# Nanobody design review: DNA gyrase subunit A

The target is DNA gyrase subunit A from Microbacterium, possibly a single domain of it.

Target sequence: MTADRKNLLTRREIVAAYVAVLDRLDEFVQICATTQGGRDQVRAAVQDAFGLTEIPSEAVLTMQMHRLSPPERQKVRDELAALDAEIERNGY

Starting nanobody, numbered sequentially along the chain: EVQLVESGGGLVQAGGSLGLSCSASGLSNDDFLMGWYRQAPGKQREFVARIGSGGSTDYADTVKGRFTISRDNAKNTVYLQMNSLKPEDTAVYYCSSLDFFLDEYWGQGTLVTVSS

The predicted pose of the binder on its target:
């Protein structure tokens, strides 16, 4: 897979995962706070609950906390829309 | 300013092994996703391997079972162990990172030549 295609699709997966978590934030926090075990167990629980692949599931655990604010949530949604448009333009 | 510096490239015989490393500096935070890409002469740059800050890995099908990516988060360094090398692996290998703001960074590249 070319670097451009790989990077664009990866960015889209991560941003989509951010949107999914931000839309169900209480559930995300509850999973993180109550899952027994370490980082890998929490990541796997989040992955399962949100239907994510491994890399996006790690990304949401490291998401910057300032992204919770309403203006930042809107920026994340706008970025997802822009990524979807770029993917369509490139035929990916 | 963010800088990625690759090292470890060189000439190796087919069937041999070579280890690459990439150090990241100038980051305000640890890199989220680090990886390796390669560009052979006359070809587009292609994905090789990547690793997340939590250790999740992803490999191109052409390198699975032969290449191993690892990272040291304390040093912001990523490693690529390349075993069972083939002439088709000859390329400039580029380190790449994606930070927590989803900004991308690229190294200058290191040449790997695999002779038959």
């Amino acid at each position: 897979m070319t670097a451009d295609r790989k990077n664009l699709l990866t960015r889209r997966e991560i941003v989509a995962a951010y949107v999914a978590v931000l839309d169900r934030l209480d559930e995300f926090v509850q999973i993180c706070a109550t899952t027994q075990g370490g980082r890998d167990q929490v990541r796997a629980a989040v992955q399962d609950a949100f239907g994510l692949t491994e890399i996006p599931s790690e990304a949401v655990l490291t998401m910057q906390m300032h992204r919770l604010s309403p203006p930042e949530r809107q920026k994340v949604r706008d970025e997802l829309a822009a990524l979807d448009a770029e993917i369509e333009r490139n035929g990916y | 300013e963010v800088q990625l510096v690759e090292s470890g490239g060189g000439l190796v015989q087919a069937g041999g092994s070579l280890g690459l490393s990439c150090s990241a500096s100038g980051l305000s935070n640890d890199d989220f996703l680090m990886g390796w890409y390669r560009q052979a002469p006359g070809k587009q740059r292609e994905f090789v391997a990547r690793i997340g800050s939590g250790g999740s890995t992803d490999y191109a099908d052409t390198v699975k079972g032969r290449f191993t990516i690892s990272r040291d988060n304390a040093k912001n360094t990523v490693y690529l162990q390349m075993n069972s090398l083939k002439p088709e692996d000859t390329a400039v290998y580029y380190c790449s990172s994606l930070d927590f703001f989803l900004d991308e960074y690229w190294g200058q590249g290191t040449l790997v030549t695999v002779s038959s």

Every structure and outcome here is a computer prediction, with nothing measured in the lab.

Variant 1. The swap is serine 56 to phenylalanine, in the binder's CDR2. Ser56 lies against target Glu58 and hydrogen bonds to it through both backbone and side chain. Provided this swap is present, the binder's hold on the target is predicted to tighten. Phe56 gives up those bonds and rests on target Glu54 and Ile55, while binder Gly55 loses its bond to Glu58 and binder Leu102 its packing against target Arg11. Covering nonpolar surface with a ring probably outweighs the lost bonds. This variant becomes the baseline.

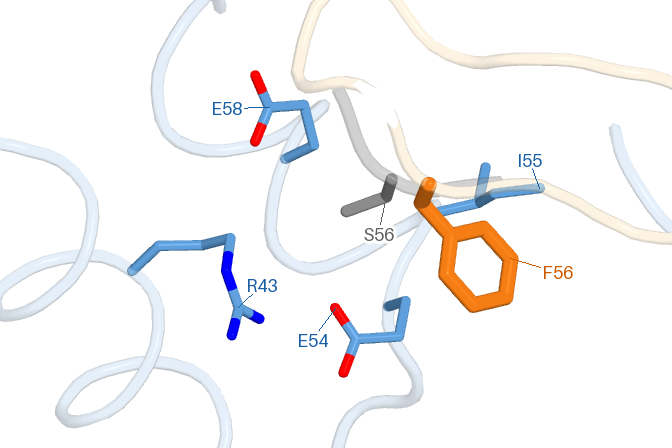
Serine 56 to phenylalanine, with the old side chain gray, the new one orange, and target Arg43, Glu54, Ile55 and Glu58 blue. Dashes in these pictures mark polar contacts in a single prediction; the text goes by what most predictions agree on, which may be fewer bonds.

Variant 2. The swap is leucine 102 to phenylalanine, in CDR3. Leu102 touches target Ile14 and makes a backbone hydrogen bond to target Arg11. If this swap is introduced, binding is expected to weaken. The ring reaches target Arg11, Ile14 and Val15, but the hydrogen bond disappears and binder Phe32 leaves target Ala59. The bulkier side chain may fit this helix less well despite touching more of it. The baseline keeps Leu102.

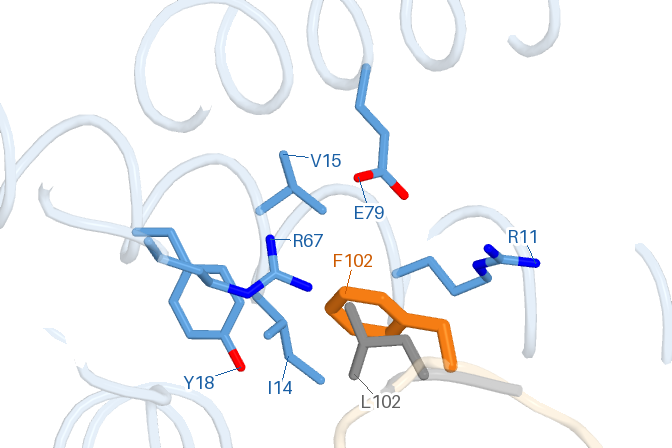
Leucine 102 to phenylalanine, with target Arg11, Ile14, Val15 and Tyr18.

Variant 3. In CDR2, the swap is aspartate 58 to leucine. Binder Asp58 forms a salt bridge with target Lys6. Modelling places this variant far below the baseline. No reliable bound arrangement emerges, so the leucine's contacts cannot be described. Leucine is close to aspartate in size but uncharged, which points to the missing salt bridge as the likely cause. Asp58 stays.

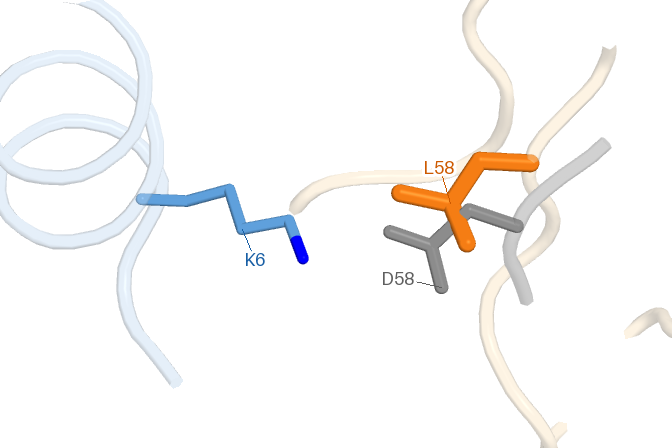
Aspartate 58 to leucine, with target Lys6.

Variant 4. Binder Gly54, in CDR2, only grazes target Glu58. Glycine 54 to aspartate: little change in predicted binding. The new side chain lies against Glu58, bringing its negative charge near both that residue and target Glu54. Added contact may offset the repulsion, or water may screen the charges. The swap is not carried forward.

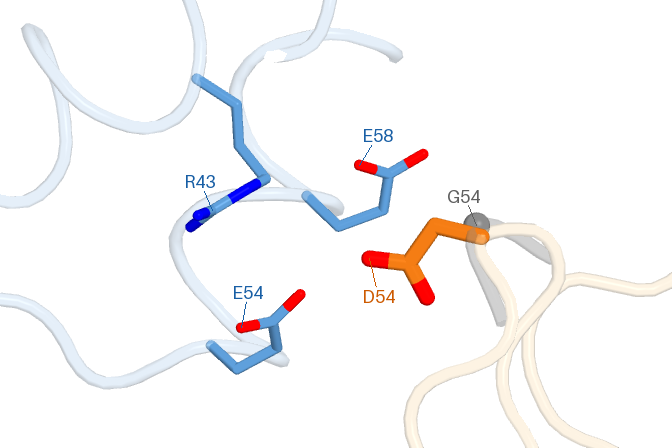
Glycine 54 to aspartate, with target Arg43, Glu54 and Glu58.

Variant 5. The swap is phenylalanine 32 to leucine, in CDR1. Phe32 sits among target Ile14, Ile55, Glu58 and Ala59. With this swap present, the binder's modelled hold on the target tightens. Leu32 touches the same residues, while binder Leu102 gains contact with target Tyr18 and binder Arg50 stops packing against target Thr10. The local contacts do not explain the gain, though a smaller hydrophobic group may settle more easily against these helices. Leu32 joins Phe56 in the baseline.

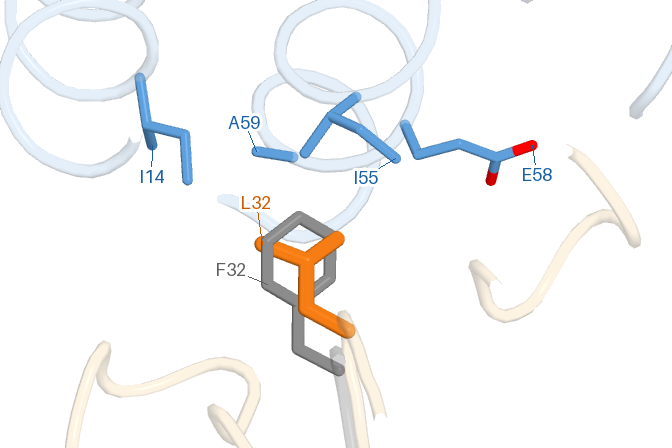
Phenylalanine 32 to leucine, with target Ile14, Ile55, Glu58 and Ala59.

Variant 6. The swap is leucine 102 to isoleucine. Binder Leu102 now touches target Ile14 and Tyr18, alongside its backbone bond to target Arg11. If isoleucine is introduced here, binding is predicted to weaken sharply. Ile102 keeps the bond and lies against Arg11 and Ile14, but misses Tyr18. That modest change hardly explains so large a drop. Since phenylalanine also does worse, the site seems to prefer leucine's particular shape, and isoleucine's branch near the backbone may crowd it. Leu102 stays.

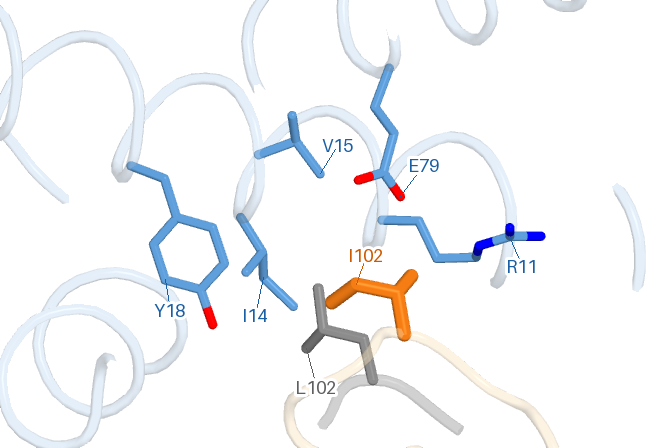
Leucine 102 to isoleucine, with target Arg11, Ile14, Val15 and Tyr18.

Variant 7. In CDR2, the swap is arginine 50 to lysine. Arg50 hydrogen bonds to target Thr10 and lies against target Lys6, although both side chains are positive. The prediction puts this variant below the baseline. Lys50 bonds to target Asn7 instead. Binder Gly54 gains a backbone bond to target Glu58, but binder Leu32 loses contact with Glu58, and binder Leu102 with target Tyr18. Arginine's longer reach to Thr10 probably matters more than its charge alone. The baseline keeps Arg50.

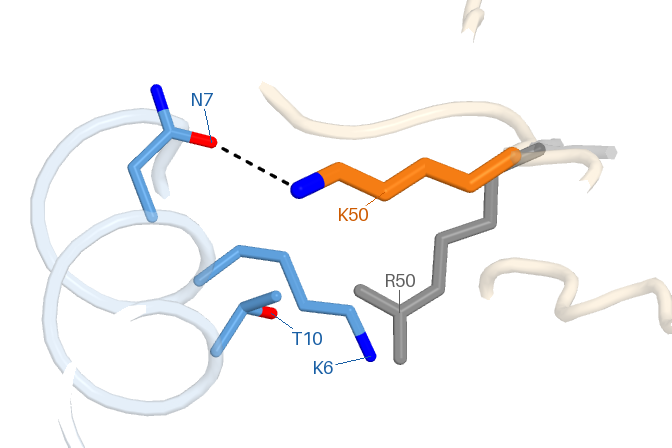
Arginine 50 to lysine, with target Lys6, Asn7 and Thr10.

Variant 8. Binder Asp58 pairs with target Lys6 in the baseline. Aspartate 58 to phenylalanine: a far worse binder, by prediction. The ring lands on target Ile55, which binder Phe56 leaves as it picks up target Arg43. Binder Arg50 and Phe100 gain packing against target Thr10 and Ala59 respectively, and binder Leu102 loses target Tyr18. As with leucine at this position, the salt bridge is impossible, and the added packing apparently cannot replace it. The swap is dropped.

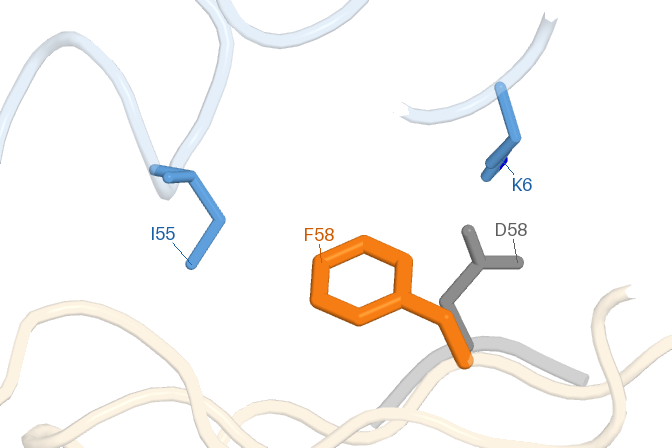
Aspartate 58 to phenylalanine, with target Lys6 and Ile55.

Variant 9. The swap is leucine 32 to aspartate. Binder Leu32 contacts target Ile14, Ile55, Glu58 and Ala59. Provided aspartate is present, the binder's hold is expected to loosen. Asp32 finds no lasting partner. Binder Asp31 now meets target Thr62, and binder Phe100 touches Ile14 and makes a backbone bond to target Tyr18, which binder Leu102 leaves. A carboxylate is probably unwelcome on a largely nonpolar patch beside a glutamate. Leu32 stays.

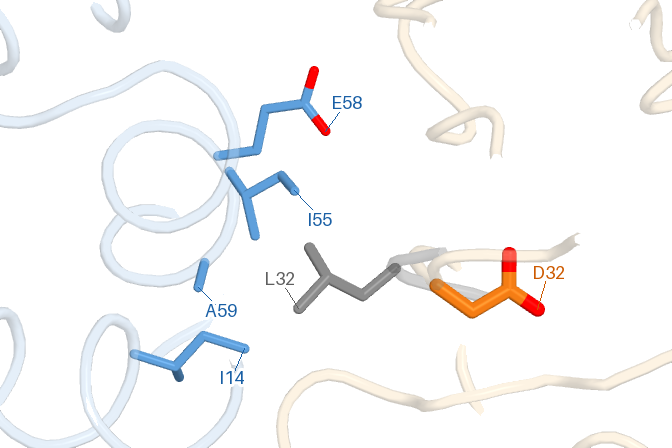
Leucine 32 to aspartate, with target Ile14, Ile55, Glu58 and Ala59.

Variant 10. The swap is serine 53 to tyrosine, in CDR2. Ser53 makes only glancing contact with target Glu58. If tyrosine is introduced, predicted binding stays about the same. Tyr53 lies against target Arg39 and Glu58. Resting on flexible, charged side chains may bury too little nonpolar surface to matter. The baseline keeps Ser53.

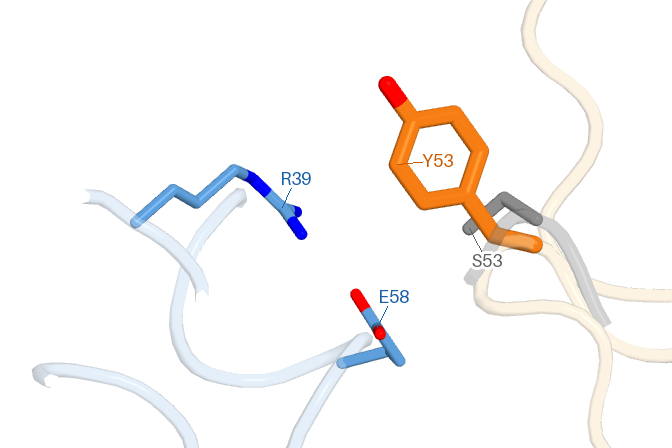
Serine 53 to tyrosine, with target Arg39 and Glu58.

Variant 11. In CDR3, the swap is phenylalanine 101 to leucine. Phe101 rests on Gln64, in a loop of the target. Modelling places this variant about level with the baseline. Leu101 makes the same contact, suggesting that an aromatic ring is not needed to cover this glutamine. The swap is not carried forward.

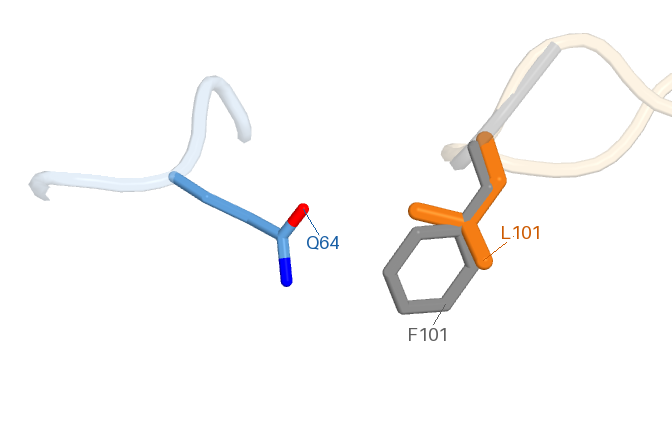
Phenylalanine 101 to leucine, with target Gln64.

Variant 12. Binder Glu104, in CDR3, hydrogen bonds to target Asn7. Glutamate 104 to serine: essentially no change in computed binding. The shorter Ser104 has no consistent contact with the target. The lost bond appears to be worth little, perhaps because water can satisfy both partners equally well. Glu104 remains in the baseline.

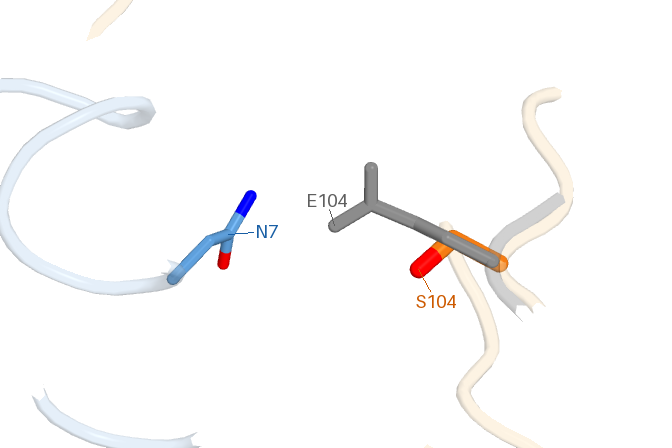
Glutamate 104 to serine, with target Asn7.

Variant 13. The swap is aspartate 58 to glutamate, at the binder position that forms the salt bridge to target Lys6. With glutamate present, the binder's grip is predicted to hold about steady. The longer side chain still makes the bridge. Set beside the large losses with leucine and phenylalanine, this suggests that negative charge is what counts here, with some freedom in length. The baseline keeps Asp58.

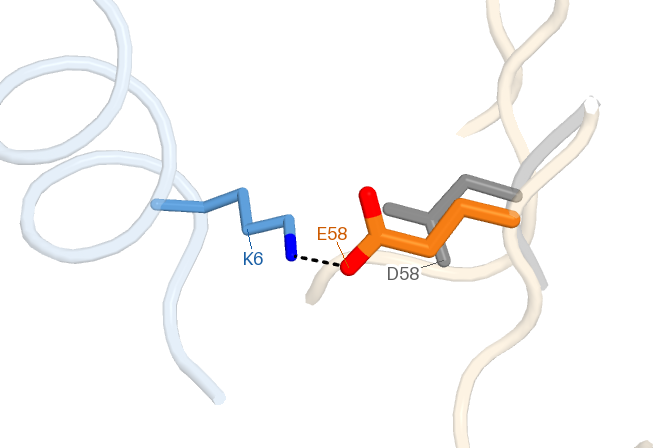
Aspartate 58 to glutamate, with target Lys6.

Variant 14. The swap is arginine 50 to tryptophan. Binder Arg50 lies against target Lys6 and bonds to target Thr10. If tryptophan is introduced, modelled binding weakens. Trp50 contacts target Ile55 instead, while binder Gly54 gains a backbone bond to target Glu58 and binder Leu102 loses target Tyr18. Removing the positive charge beside Lys6 brings no net benefit. Both tryptophan and lysine forfeit the Thr10 bond, a plausible shared reason for their decline. Arg50 stays.

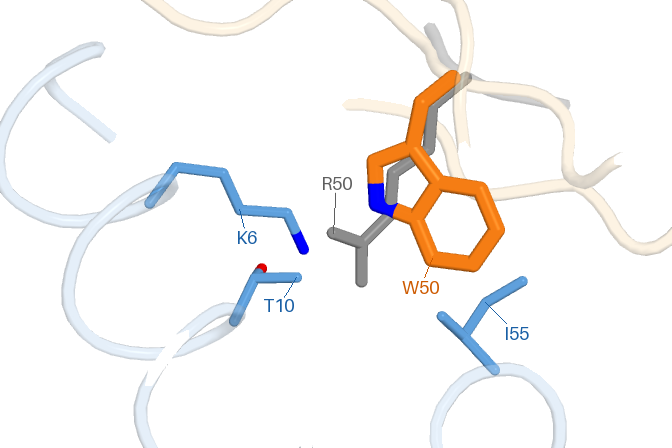
Arginine 50 to tryptophan, with target Lys6, Thr10 and Ile55.

Variant 15. In CDR2, the swap is glycine 52 to serine. Gly52 has no regular contact with the target. The prediction puts this variant above the baseline. Ser52 hydrogen bonds to target Glu58, as does the backbone of binder Gly54. Binder Phe56 trades target Ile55 for Arg43 and Glu58. The small hydroxyl probably helps anchor the loop around the glutamate. Binder Leu102 loses target Tyr18 here too, so that contact seems dispensable. Ser52 enters the baseline.

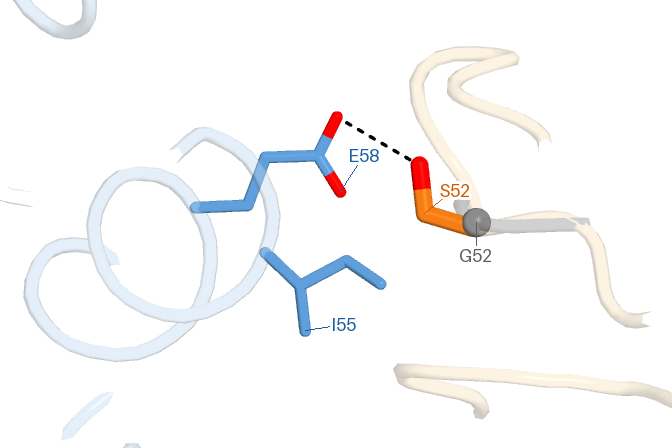
Glycine 52 to serine, with target Ile55 and Glu58.

Variant 16. Binder Phe100, in CDR3, leans on target Thr62. Phenylalanine 100 to leucine: about the same expected binding. Leu100 retains the contact, and binder Glu104 gains packing against target Asn7. As at binder position 101, a smaller hydrophobic side chain seems sufficient but offers no advantage. The baseline keeps Phe100.

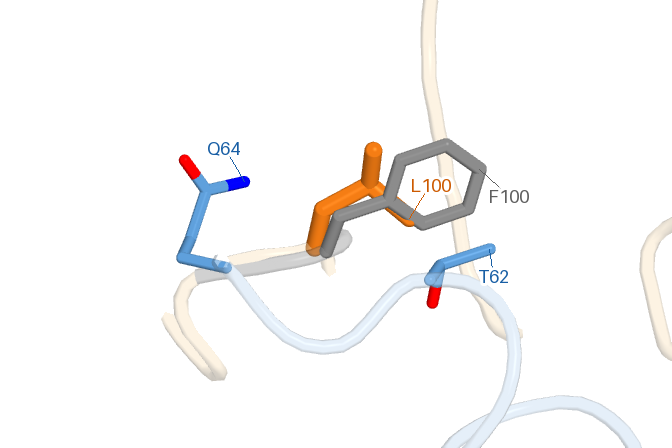
Phenylalanine 100 to leucine, with target Thr62 and Gln64.

Variant 17. The swap is leucine 98 to glutamate, in CDR3. Leu98 just brushes target Arg11 and Ile14. Provided glutamate is present, the binder's hold is predicted to loosen greatly. Glu98 forms a salt bridge with Arg11, but the binder shifts on the target. Its Phe47, Arg50 and Ser53 gain hydrogen bonds to target Asp4, Asn7 and Glu58 respectively. Meanwhile, framework Tyr37 and Gln44 lose their packing against target Ala3 and Thr2, and framework Arg45 loses its backbone bond to Ala3. Disturbing this attachment probably costs more than the new bonds return. Leu98 stays.

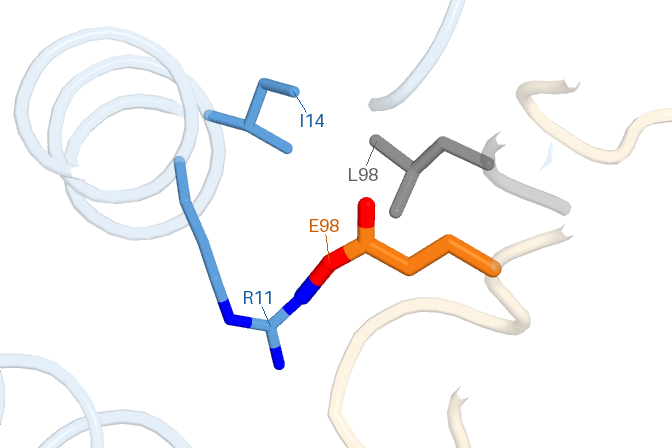
Leucine 98 to glutamate, with target Arg11 and Ile14.

The best design overall is variant 15, which combines serine 56 to phenylalanine, phenylalanine 32 to leucine and glycine 52 to serine. It is predicted to bind far better than the starting nanobody, and its interface is modelled with confidence.

Final sequence: EVQLVESGGGLVQAGGSLGLSCSASGLSNDDLLMGWYRQAPGKQREFVARISSGGFTDYADTVKGRFTISRDNAKNTVYLQMNSLKPEDTAVYYCSSLDFFLDEYWGQGTLVTVSS

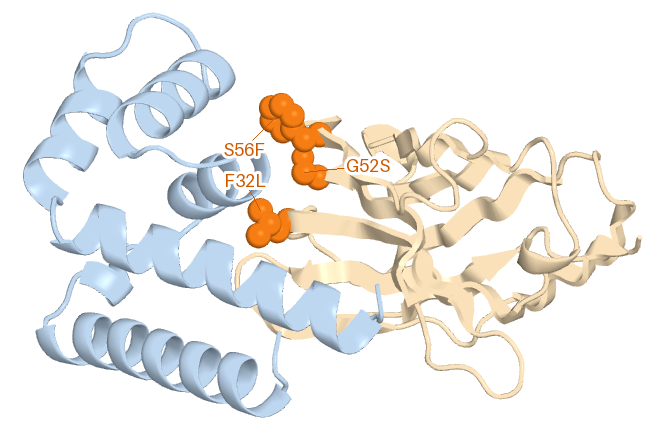
The whole final complex, with the target pale blue, the binder pale orange and the side chains that differ from the start as orange spheres.

Along the target helix running through Lys6, Thr10 and Ile14, the predictions favor an acid at binder position 58 to pair with Lys6, arginine at 50 to reach Thr10, and leucine at 102 to sit on Ile14. Around target Glu58, they favor leucine at binder position 32, a small hydrogen bond donor such as serine at 52, and phenylalanine over serine at 56. They also appear to favor keeping the framework against the target's N-terminus, where binder Arg45 and Phe47 make backbone bonds to Ala3 and Met1, although no variant changes those residues directly. Binder positions 53, 54, 100, 101 and 104 each tolerate the one swap tried, without gain.

The predictions disfavor hydrophobic residues at binder position 58, acids in place of Leu32 or Leu98, and bulky rings at 50 or 102. Even conservative swaps, lysine at 50 and isoleucine at 102, weaken predicted binding. A new contact, even a salt bridge, has to be weighed against what it displaces elsewhere in the interface.